# Mutating a nanobody against the ribonuclease P protein

Our target was the protein component of ribonuclease P from Pseudomonadota: MVDQKKDLPRHLSRKKKTRGLPKQAKLLKAADYQYVFDKAVRSSDACFTVLARVGSQDMARLGMAFSKKRVKLAVARNRLKRITRESFRLTENKFRADYVVLAGPQCVRASNRQLFQSLENHWQKLGKKCEKLS

Our starting binder was this nanobody, numbered sequentially along its chain: QVQLQESGGGLVQAGGSLRLSCAASGNISSDPTMGWYRQAPGKERELVAGILIDDFTVYADSVKGRFTISRDNAKNTVYLQMNSLKPEDTAVYYCAVATSTPYNPDISDRYWGQGTQVTVSS

In silico complex, binder last:
């Protein structure tokens, strides 16, 4: 909990809603991606392929690997990144693993609703697969 | 079983370029990840660059903008183009191939080449 710090001044403070993923919930280093890619469980549909591997952190973390080979336009890659981050943030009970999201063959044409539904299904399926391995 | 053959190392002056190659043969899964690691004397082996599923690439911060990883799928060969070389890049460079599946526990996490020396002089 962020509220564990002692003696913080609270002058005229208003609570603000949390936004976005914290840095600790992101795969930031090349080695983090390589680790997942080396030995992951997989869930795929027309929208996405998602890989997961139990990592060294006691929390779920997100990486995204939307390549130019799969998604040529930068605006399309940015749309997929935004939707993926939002789905990951909003799904609070994910199994504690490292997740990497890859584009599926129909991701660019899919509606936002279809993309969110795909990701939610993947989080659940991968959680079950990771739990069985742990 | 996977066999890796590295080439392209050598001695080069600072600011120069080298291109490393690594040919992979043997029983390679349909979605391998491939990468280059390096180990300088007295240091731990570190990931330099990886080429992952769908040719998604990752780079160590110390080499971004200078090194480029690429792959020729027809030859099962991964390349590392190293430009603007610095003395700090001096190391033995190792090729690695990772194959994995949760349904075949006999497949190892990572196979390694024997390494190729890169020496960058001032």
């Amino acid at each position: 909990m962020v509220d564990q710090k002692k003696d913080l001044p609270r002058h005229l403070s208003r609570k603000k809603k949390t936004r976005g993923l914290p840095k600790q919930a992101k795969l930031l280093k090349a080695a983090d991606y390589q680790y997942v890619f080396d030995k992951a469980v997989r869930s795929s549909d027309a929208c996405f392929t998602v890989l997961a591997r139990v990592g060294s952190q006691d929390m779920a973390r997100l990486g995204m690997a939307f390549s130019k080979k799969r998604v040529k336009l930068a605006v399309a890659r940015n749309r997929l990144k935004r939707i993926t981050r939002e789905s990951f943030r909003l799904t609070e009970n994910k199994f504690r693993a490292d997740y990497v999201v890859l584009a599926g063959p129909q991701c660019v044409r899919a509606s936002n609703r279809q993309l969110f539904q795909s990701l939610e299904n993947h989080w659940q399926k991968l959680g079950k697969k990771c739990e069985k391995l742990s | 079983q996977v066999q890796l053959q590295e080439s392209g190392g050598g001695l080069v002056q600072a600011g120069g370029s080298l291109r490393l190659s690594c040919a992979a043969s043997g029983n390679i899964s349909s979605d391998p990840t491939m990468g280059w690691y390096r180990q300088a004397p007295g240091k731990e082996r570190e990931l330099v660059a990886g080429i992952l599923i769908d040719d998604f690439t990752v780079y160590a911060d110390s080499v971004k903008g200078r090194f480029t990883i690429s792959r020729d799928n027809a030859k099962n060969t991964v390349y590392l183009q190293m430009n603007s070389l610095k003395p700090e890049d001096t190391a033995v460079y190792y090729c690695a191939v990772a194959t994995s599946t949760p349904y075949n526990p006999d497949i190892s996490d990572r196979y390694w080449g024997q390494g190729t020396q890169v020496t960058v002089s001032s």

Every structure and every effect of a mutation here was inferred from a computer model of the interface, not measured.

## Trial 1: F56Y/V58F

On this prediction, F56Y/V58F would make binding far weaker. Both positions lay in the binder's CDR2, where F56 rested against target Y33 and A65, and V58 against target A30 and Y33. With both enlarged, the nanobody could not be placed reliably. We might suspect crowding, but we could not assign it to either mutation.

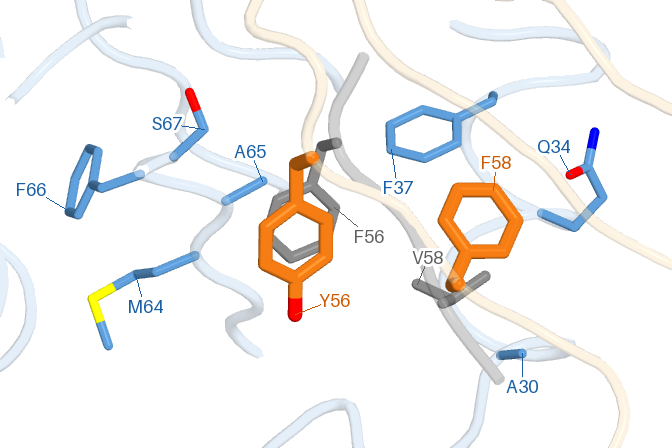
F56Y/V58F, with old side chains in gray, new ones in orange, and target residues including A30, F37 and A65 in blue. Dashes in these pictures mark polar contacts in a single prediction; the text follows the consensus of the predictions, so the two can differ.

## Trial 2: D31E/F56M

Next came D31E/F56M, and predicted binding worsened sharply. Binder D31, in CDR1, had only grazed target R42, whereas F56 had lain against target Y33 and A65. The variant's position was uncertain. Trading a flat ring for a flexible chain seemed the likelier cause, although the pair left that open.

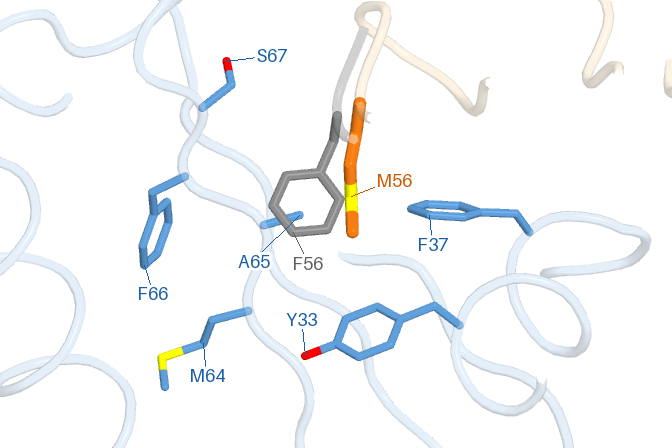
F56M among target residues including Y33, M64 and A65.

## Trial 3: I53F/R110Y

The I53F/R110Y variant's modelled affinity sank far below that of the best design so far, still our starting sequence. Binder I53 had nestled against target F37 and L102, while R110, in CDR3, had formed a salt bridge with target D38. No dependable complex emerged. Tyrosine could not supply that positive charge, and phenylalanine may have been too bulky for the hydrophobic patch.

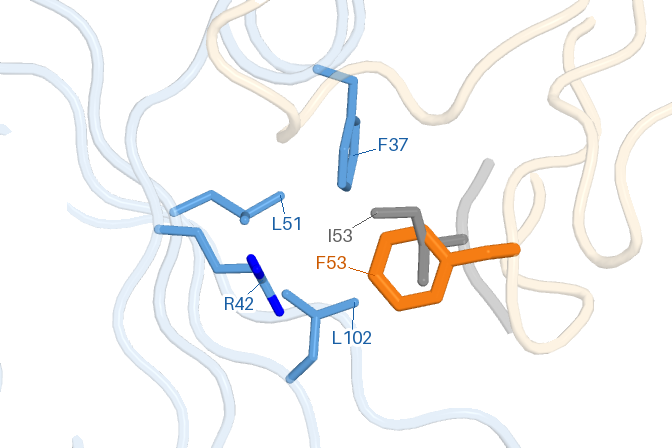
I53F beside target F37, R42, L51 and L102.

## Trial 4: D55Y/S100D

It seemed that D55Y/S100D, placed in the best design so far, was unfavorable to predicted binding. Binder D55 had made a salt bridge with target K69, and S100 had just brushed target D38. Without a trustworthy structure for the variant, we had two plausible explanations: a lost charge pair, or a new acid repelling target D38.

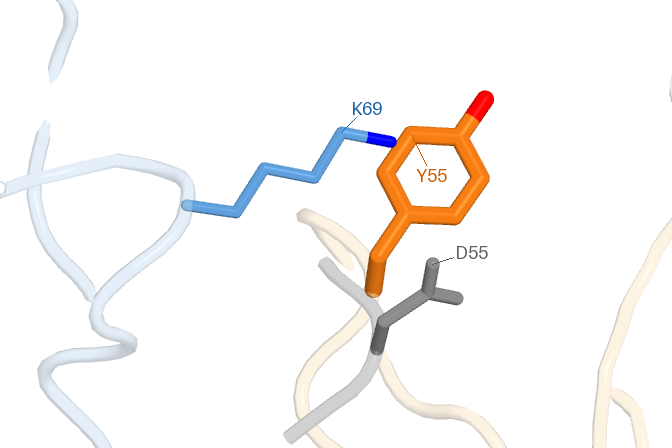
D55Y beside target K69.

## Trial 5: I53P/D54I

By the model's estimate, I53P/D54I would weaken binding greatly. Binder I53 had touched target F37 and L102, while D54 had made a backbone hydrogen bond to target S67 and a salt bridge with target R70. The variant found no convincing placement. Isoleucine removed the charge, and proline, which restricts the backbone, may have distorted the loop.

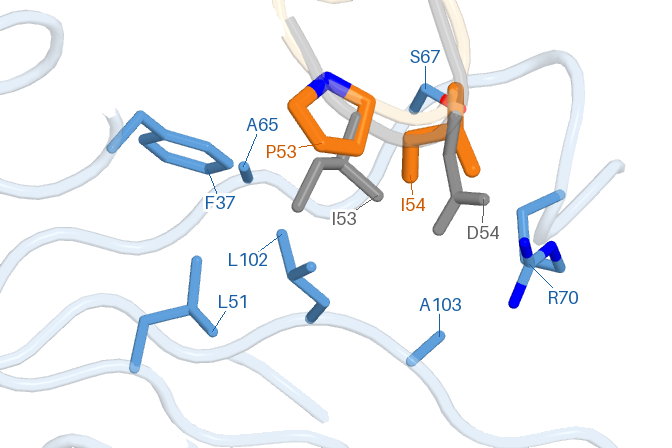
I53P/D54I with target residues including F37, S67, R70 and L102.

## Trial 6: T33Y/V58F

For T33Y/V58F, the computed consequence was much poorer binding. The binder's T33 had touched target F37 and hydrogen-bonded to target D38, and its V58 had met target A30 and Y33. The new arrangement was unresolved. Perhaps these small, branched residues sat too close to the target's helix to leave room for aromatic rings.

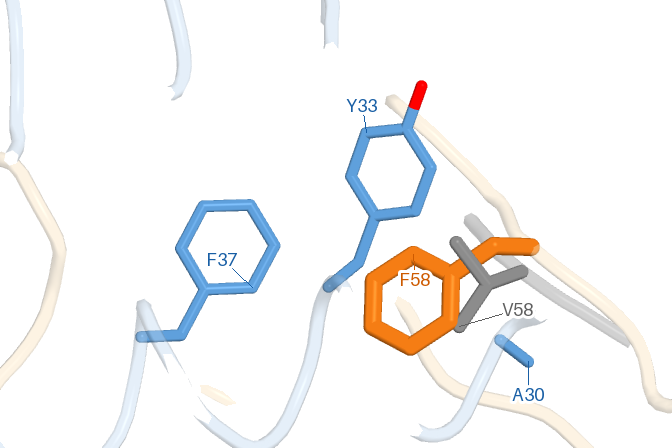
V58F beside target A30, Y33 and F37.

## Trial 7: F56A/S100L

The F56A/S100L variant's expected affinity fell far below that of the best design so far. Alanine removed the binder ring that had met target Y33 and A65, while leucine replaced a serine only lightly touching target D38. We had no reliable new contacts to read, but a gap left by the ring was a reasonable guess.

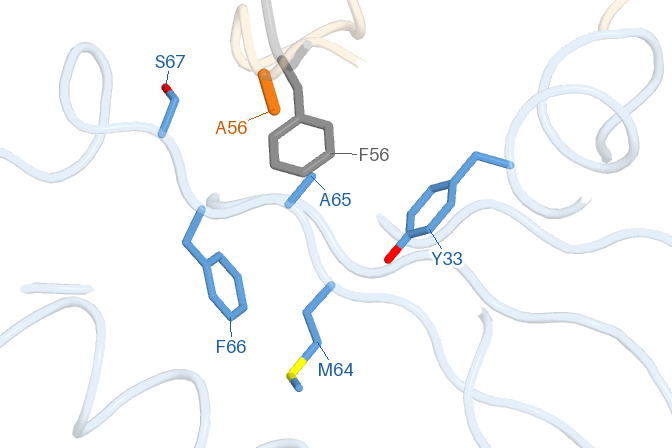
F56A with target Y33 and M64 through S67.

## Trial 8: G50F/F56S

In the model, G50F/F56S appeared highly unfavorable to binding. Binder G50 had scarcely reached target Q34, and F56 had leaned on target Y33 and A65. The variant could not be positioned with confidence. A ring at 50 may have failed to make up for the one lost at 56, or may have clashed in its own right.

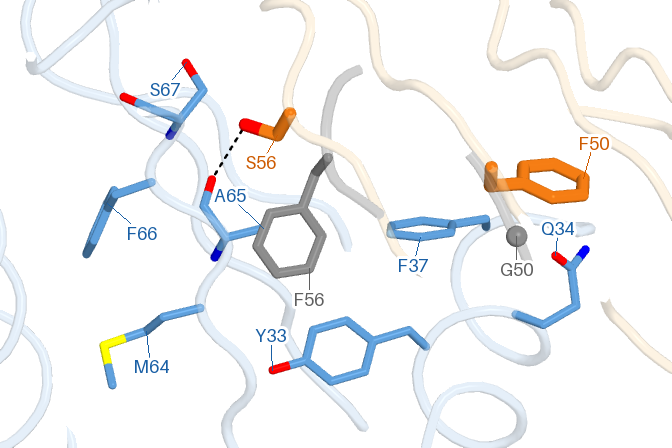
G50F/F56S with target residues including Y33, Q34 and A65.

## Trial 9: S100K

On this prediction, S100K would make binding stronger. In the binder's CDR3, a serine that had skimmed target D38 became a lysine close to target R42. You would expect two positive charges to repel, so the contacts did not explain the gain. Still, this mutation came alone and earned the credit, and it was carried forward.

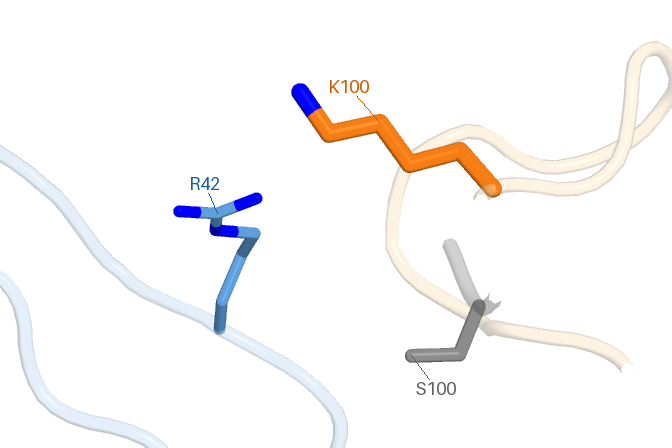
S100K near target R42, with the old binder laid onto the new pose.

## Trial 10: F56Y/S108L

With F56Y/S108L added to the S100K design, predicted binding worsened. Binder Y56 kept the contact with target A65, gave up Y33, and reached F66 and S67. Binder S108 had only brushed target D38 through A40, whereas L108 made a backbone-to-backbone hydrogen bond with target A40 and touched target L51.

Elsewhere, binder Y37 met target Q34, and binder D106 paired backbones with target R42 and touched target K129. Notice that all these new contacts did not add up to a better design, nor did they explain the loss. The pair was dropped.

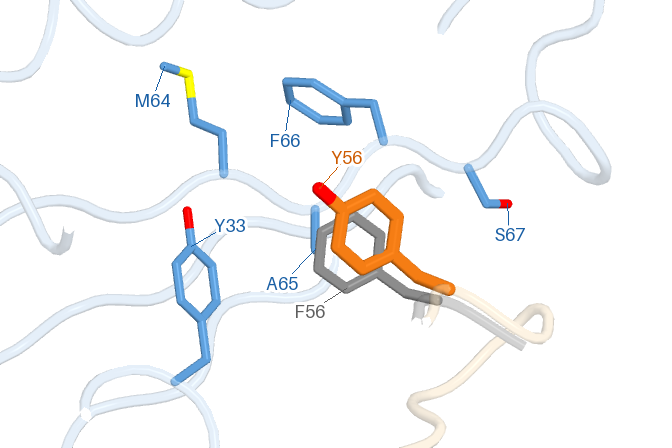
F56Y with target Y33 and M64 through S67.

## Trial 11: F56Y/A98L

The F56Y/A98L variant's computed affinity dropped far below that of the best design so far. Binder F56 had contacted target Y33 and A65, and the small A98, in CDR3, had sat against target D38. No clear binding arrangement remained. A larger, nonpolar leucine may have crowded that acid, although its effect was not separated from the tyrosine's.

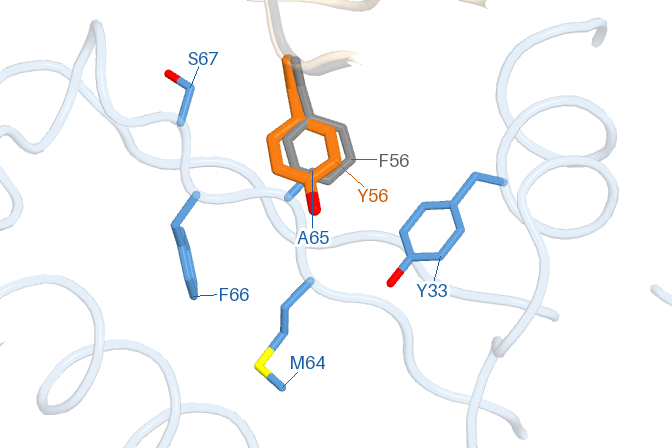
F56Y beside target residues including Y33, A65 and F66.

## Trial 12: F56L

It seemed that F56L alone was strongly unfavorable to modelled binding. Leucine still touched target A65 but no longer reached target Y33. Its neighbors suffered too: binder D54 lost its backbone hydrogen bond to target S67, and binder V58 lost contact with target Y33. So being hydrophobic was apparently not enough here. The broad aromatic ring probably helped seat this whole stretch of CDR2.

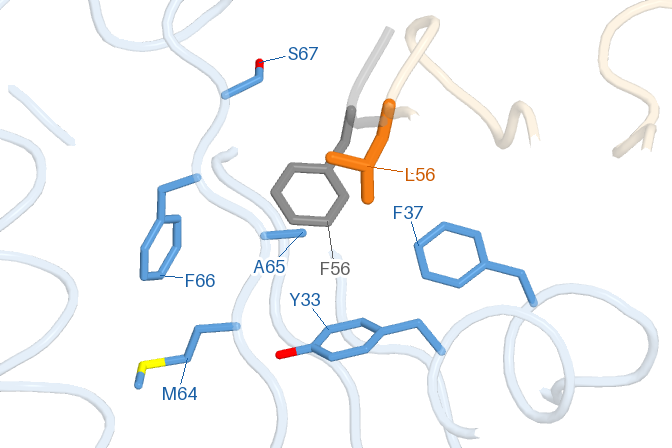
F56L among target residues including Y33, A65 and S67.

## Trial 13: G50L/F56Y

According to the prediction, G50L/F56Y would strengthen binding. Where glycine had hardly reached target Q34, binder L50 now rested against it. Binder Y56 gave up target Y33, lay along target A65, F66 and S67, and hydrogen-bonded to the backbone of target M64. Tyrosine could suit that strand by offering both a flat ring and a hydroxyl.

Binder Y37, in the framework, also gained contact and a hydrogen bond with target Q34, and binder D106 paired backbones with target A40, while binder T33 loosened from target F37. Since F56Y had fared poorly with other partners, its value probably depended on its surroundings. Both mutations were carried forward with S100K.

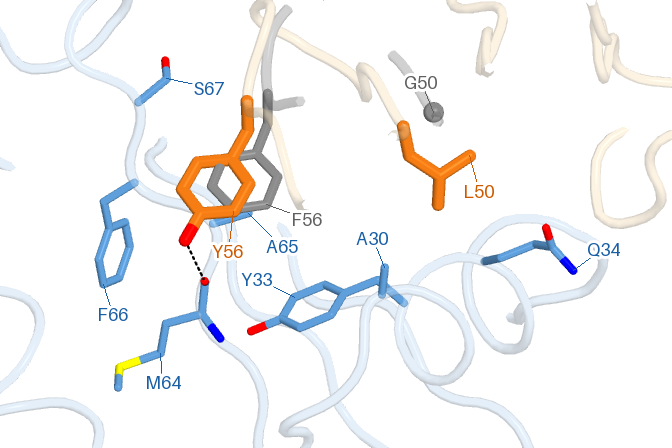
G50L/F56Y with target residues including Q34 and M64 through S67.

## Trial 14: L50K/V58L

Then came L50K/V58L, and computed binding deteriorated badly. Binder L50 had lain against target Q34, and V58 against target A30 and Y33, all on the helix. The variant had no reliable placement. Burying a lysine's charge could have been costly, and leucine may have fitted poorly where the shorter valine had been.

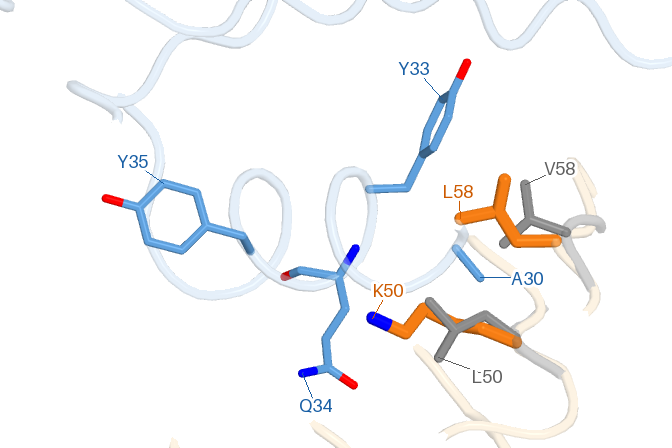
L50K/V58L near target A30, Y33, Q34 and Y35, with the variant laid onto the earlier design's pose.

## Trial 15: T101S/S108L

The T101S/S108L variant's predicted affinity rose above that of the best design so far. Binder position 101 had no lasting target contact before or after. At 108, serine by now touched target D38 and shared a backbone hydrogen bond with it. Leucine kept both and added target F37, a natural partner for a nonpolar side chain.

Meanwhile, binder K100 was no longer close to target R42, and binder D106 lost its packing against target A40. Leucine was the tempting explanation, but it was never tried alone and had been part of a losing pair in trial 10. Both mutations were kept.

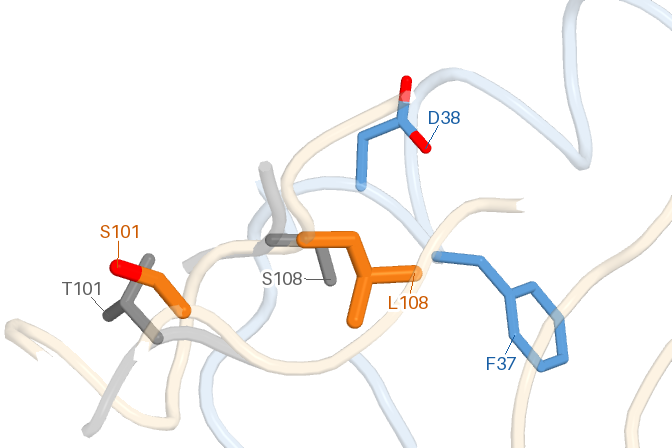
T101S/S108L with target F37 and D38.

## Trial 16: N104D/R110N

Placed in the best design so far, N104D/R110N looked very unfavorable to predicted binding. Binder N104 had made no consistent target contact, but R110 had lain against target Q34 and formed a salt bridge with target D38. The new complex was too uncertain to read. As in trial 3, losing the arginine's charge was a plausible cause, though again it had not changed alone.

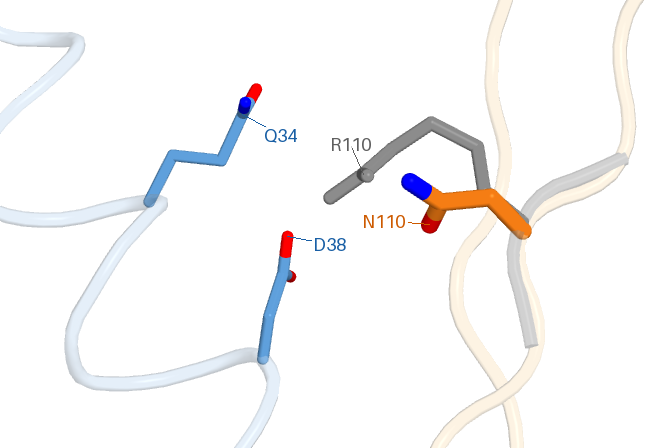
R110N near target Q34 and D38, with the variant laid onto the earlier design's pose.

## Trial 17: I53S

On this prediction, I53S would make binding much weaker. Binder I53 had fitted against target F37 and L102, and with serine there the nanobody lost any well-defined placement. This time we could blame a single mutation. A small polar side chain presumably could not cover that hydrophobic patch.

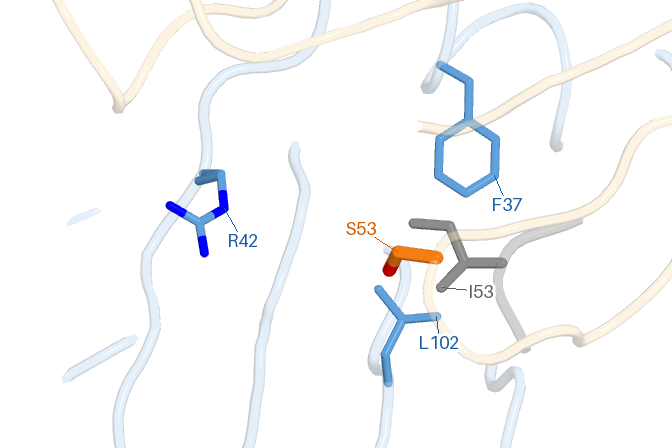
I53S beside target F37, R42 and L102.

## Trial 18: T33M/A98L

For T33M/A98L, the modelled result was far worse binding. By now binder T33 only grazed target F37, and A98 had no steady partner. Both new side chains reached target F37, and M33 also met target L51.

Around them, the contacts shifted. Binder L50 gained target F37, binder Y37 hydrogen-bonded to target D38, and binder L47 traded target A31 for Q34. But binder L52 lost target Y33, and binder I53 lost target F37. The larger side chains may have displaced CDR2 from a patch it already fitted, and neither was kept.

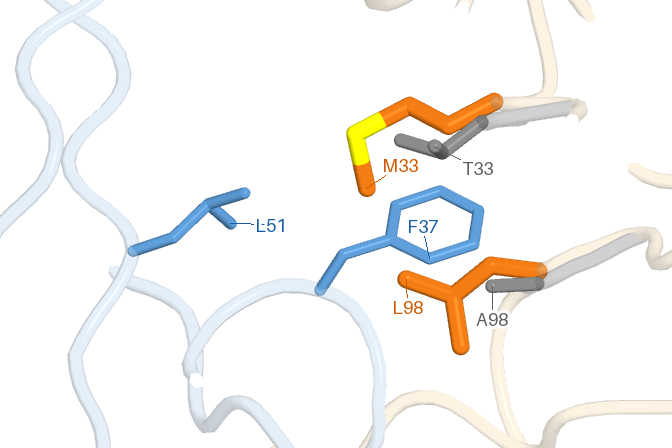
T33M/A98L near target F37 and L51, with the old binder laid onto the new pose.

## What this target wants from a binder

The best design overall carried G50L/F56Y/S100K/T101S/S108L and was predicted to bind far better than the start, with a confidently modelled interface.

Here is its sequence: QVQLQESGGGLVQAGGSLRLSCAASGNISSDPTMGWYRQAPGKERELVALILIDDYTVYADSVKGRFTISRDNAKNTVYLQMNSLKPEDTAVYYCAVATKSPYNPDILDRYWGQGTQVTVSS

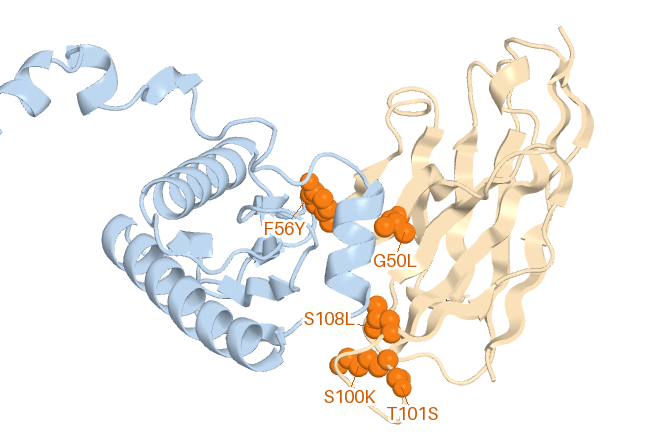
The whole final complex, with the target in pale blue, the binder in pale orange, and side chains that differ from the start as orange spheres.

So what should we take away? First, the predictions favored aliphatic side chains over the target's helix. Binder L47 covered target A30 and A31, V58 covered A30 and Y33, L50 met Q34, and L52 spanned Y33 and F37. Binder I53 and L108 also converged on target F37, with I53 reaching L102.

Second, they favored an aromatic ring at binder 56, alongside target M64 through S67. Tyrosine did best when accompanied by leucine at 50.

Third, they favored matched polar partners: acids at binder 54 and 55 for target R70 and K69, arginine at 110 for target D38, and tyrosine at 37 for target Q34. The backbone of binder 106 and 108 bonded to target A40 and D38, with binder I107 against target K39. Lysine at binder 100 helped for reasons the contacts left unclear.

Finally, the predictions argued against serine at binder 53 and leucine at 56, each tested alone. More tentatively, since the evidence came from pairs, they argued against removing the salt bridges, putting a charge at binder 50, or adding bulk at binder 33, 58 and 98.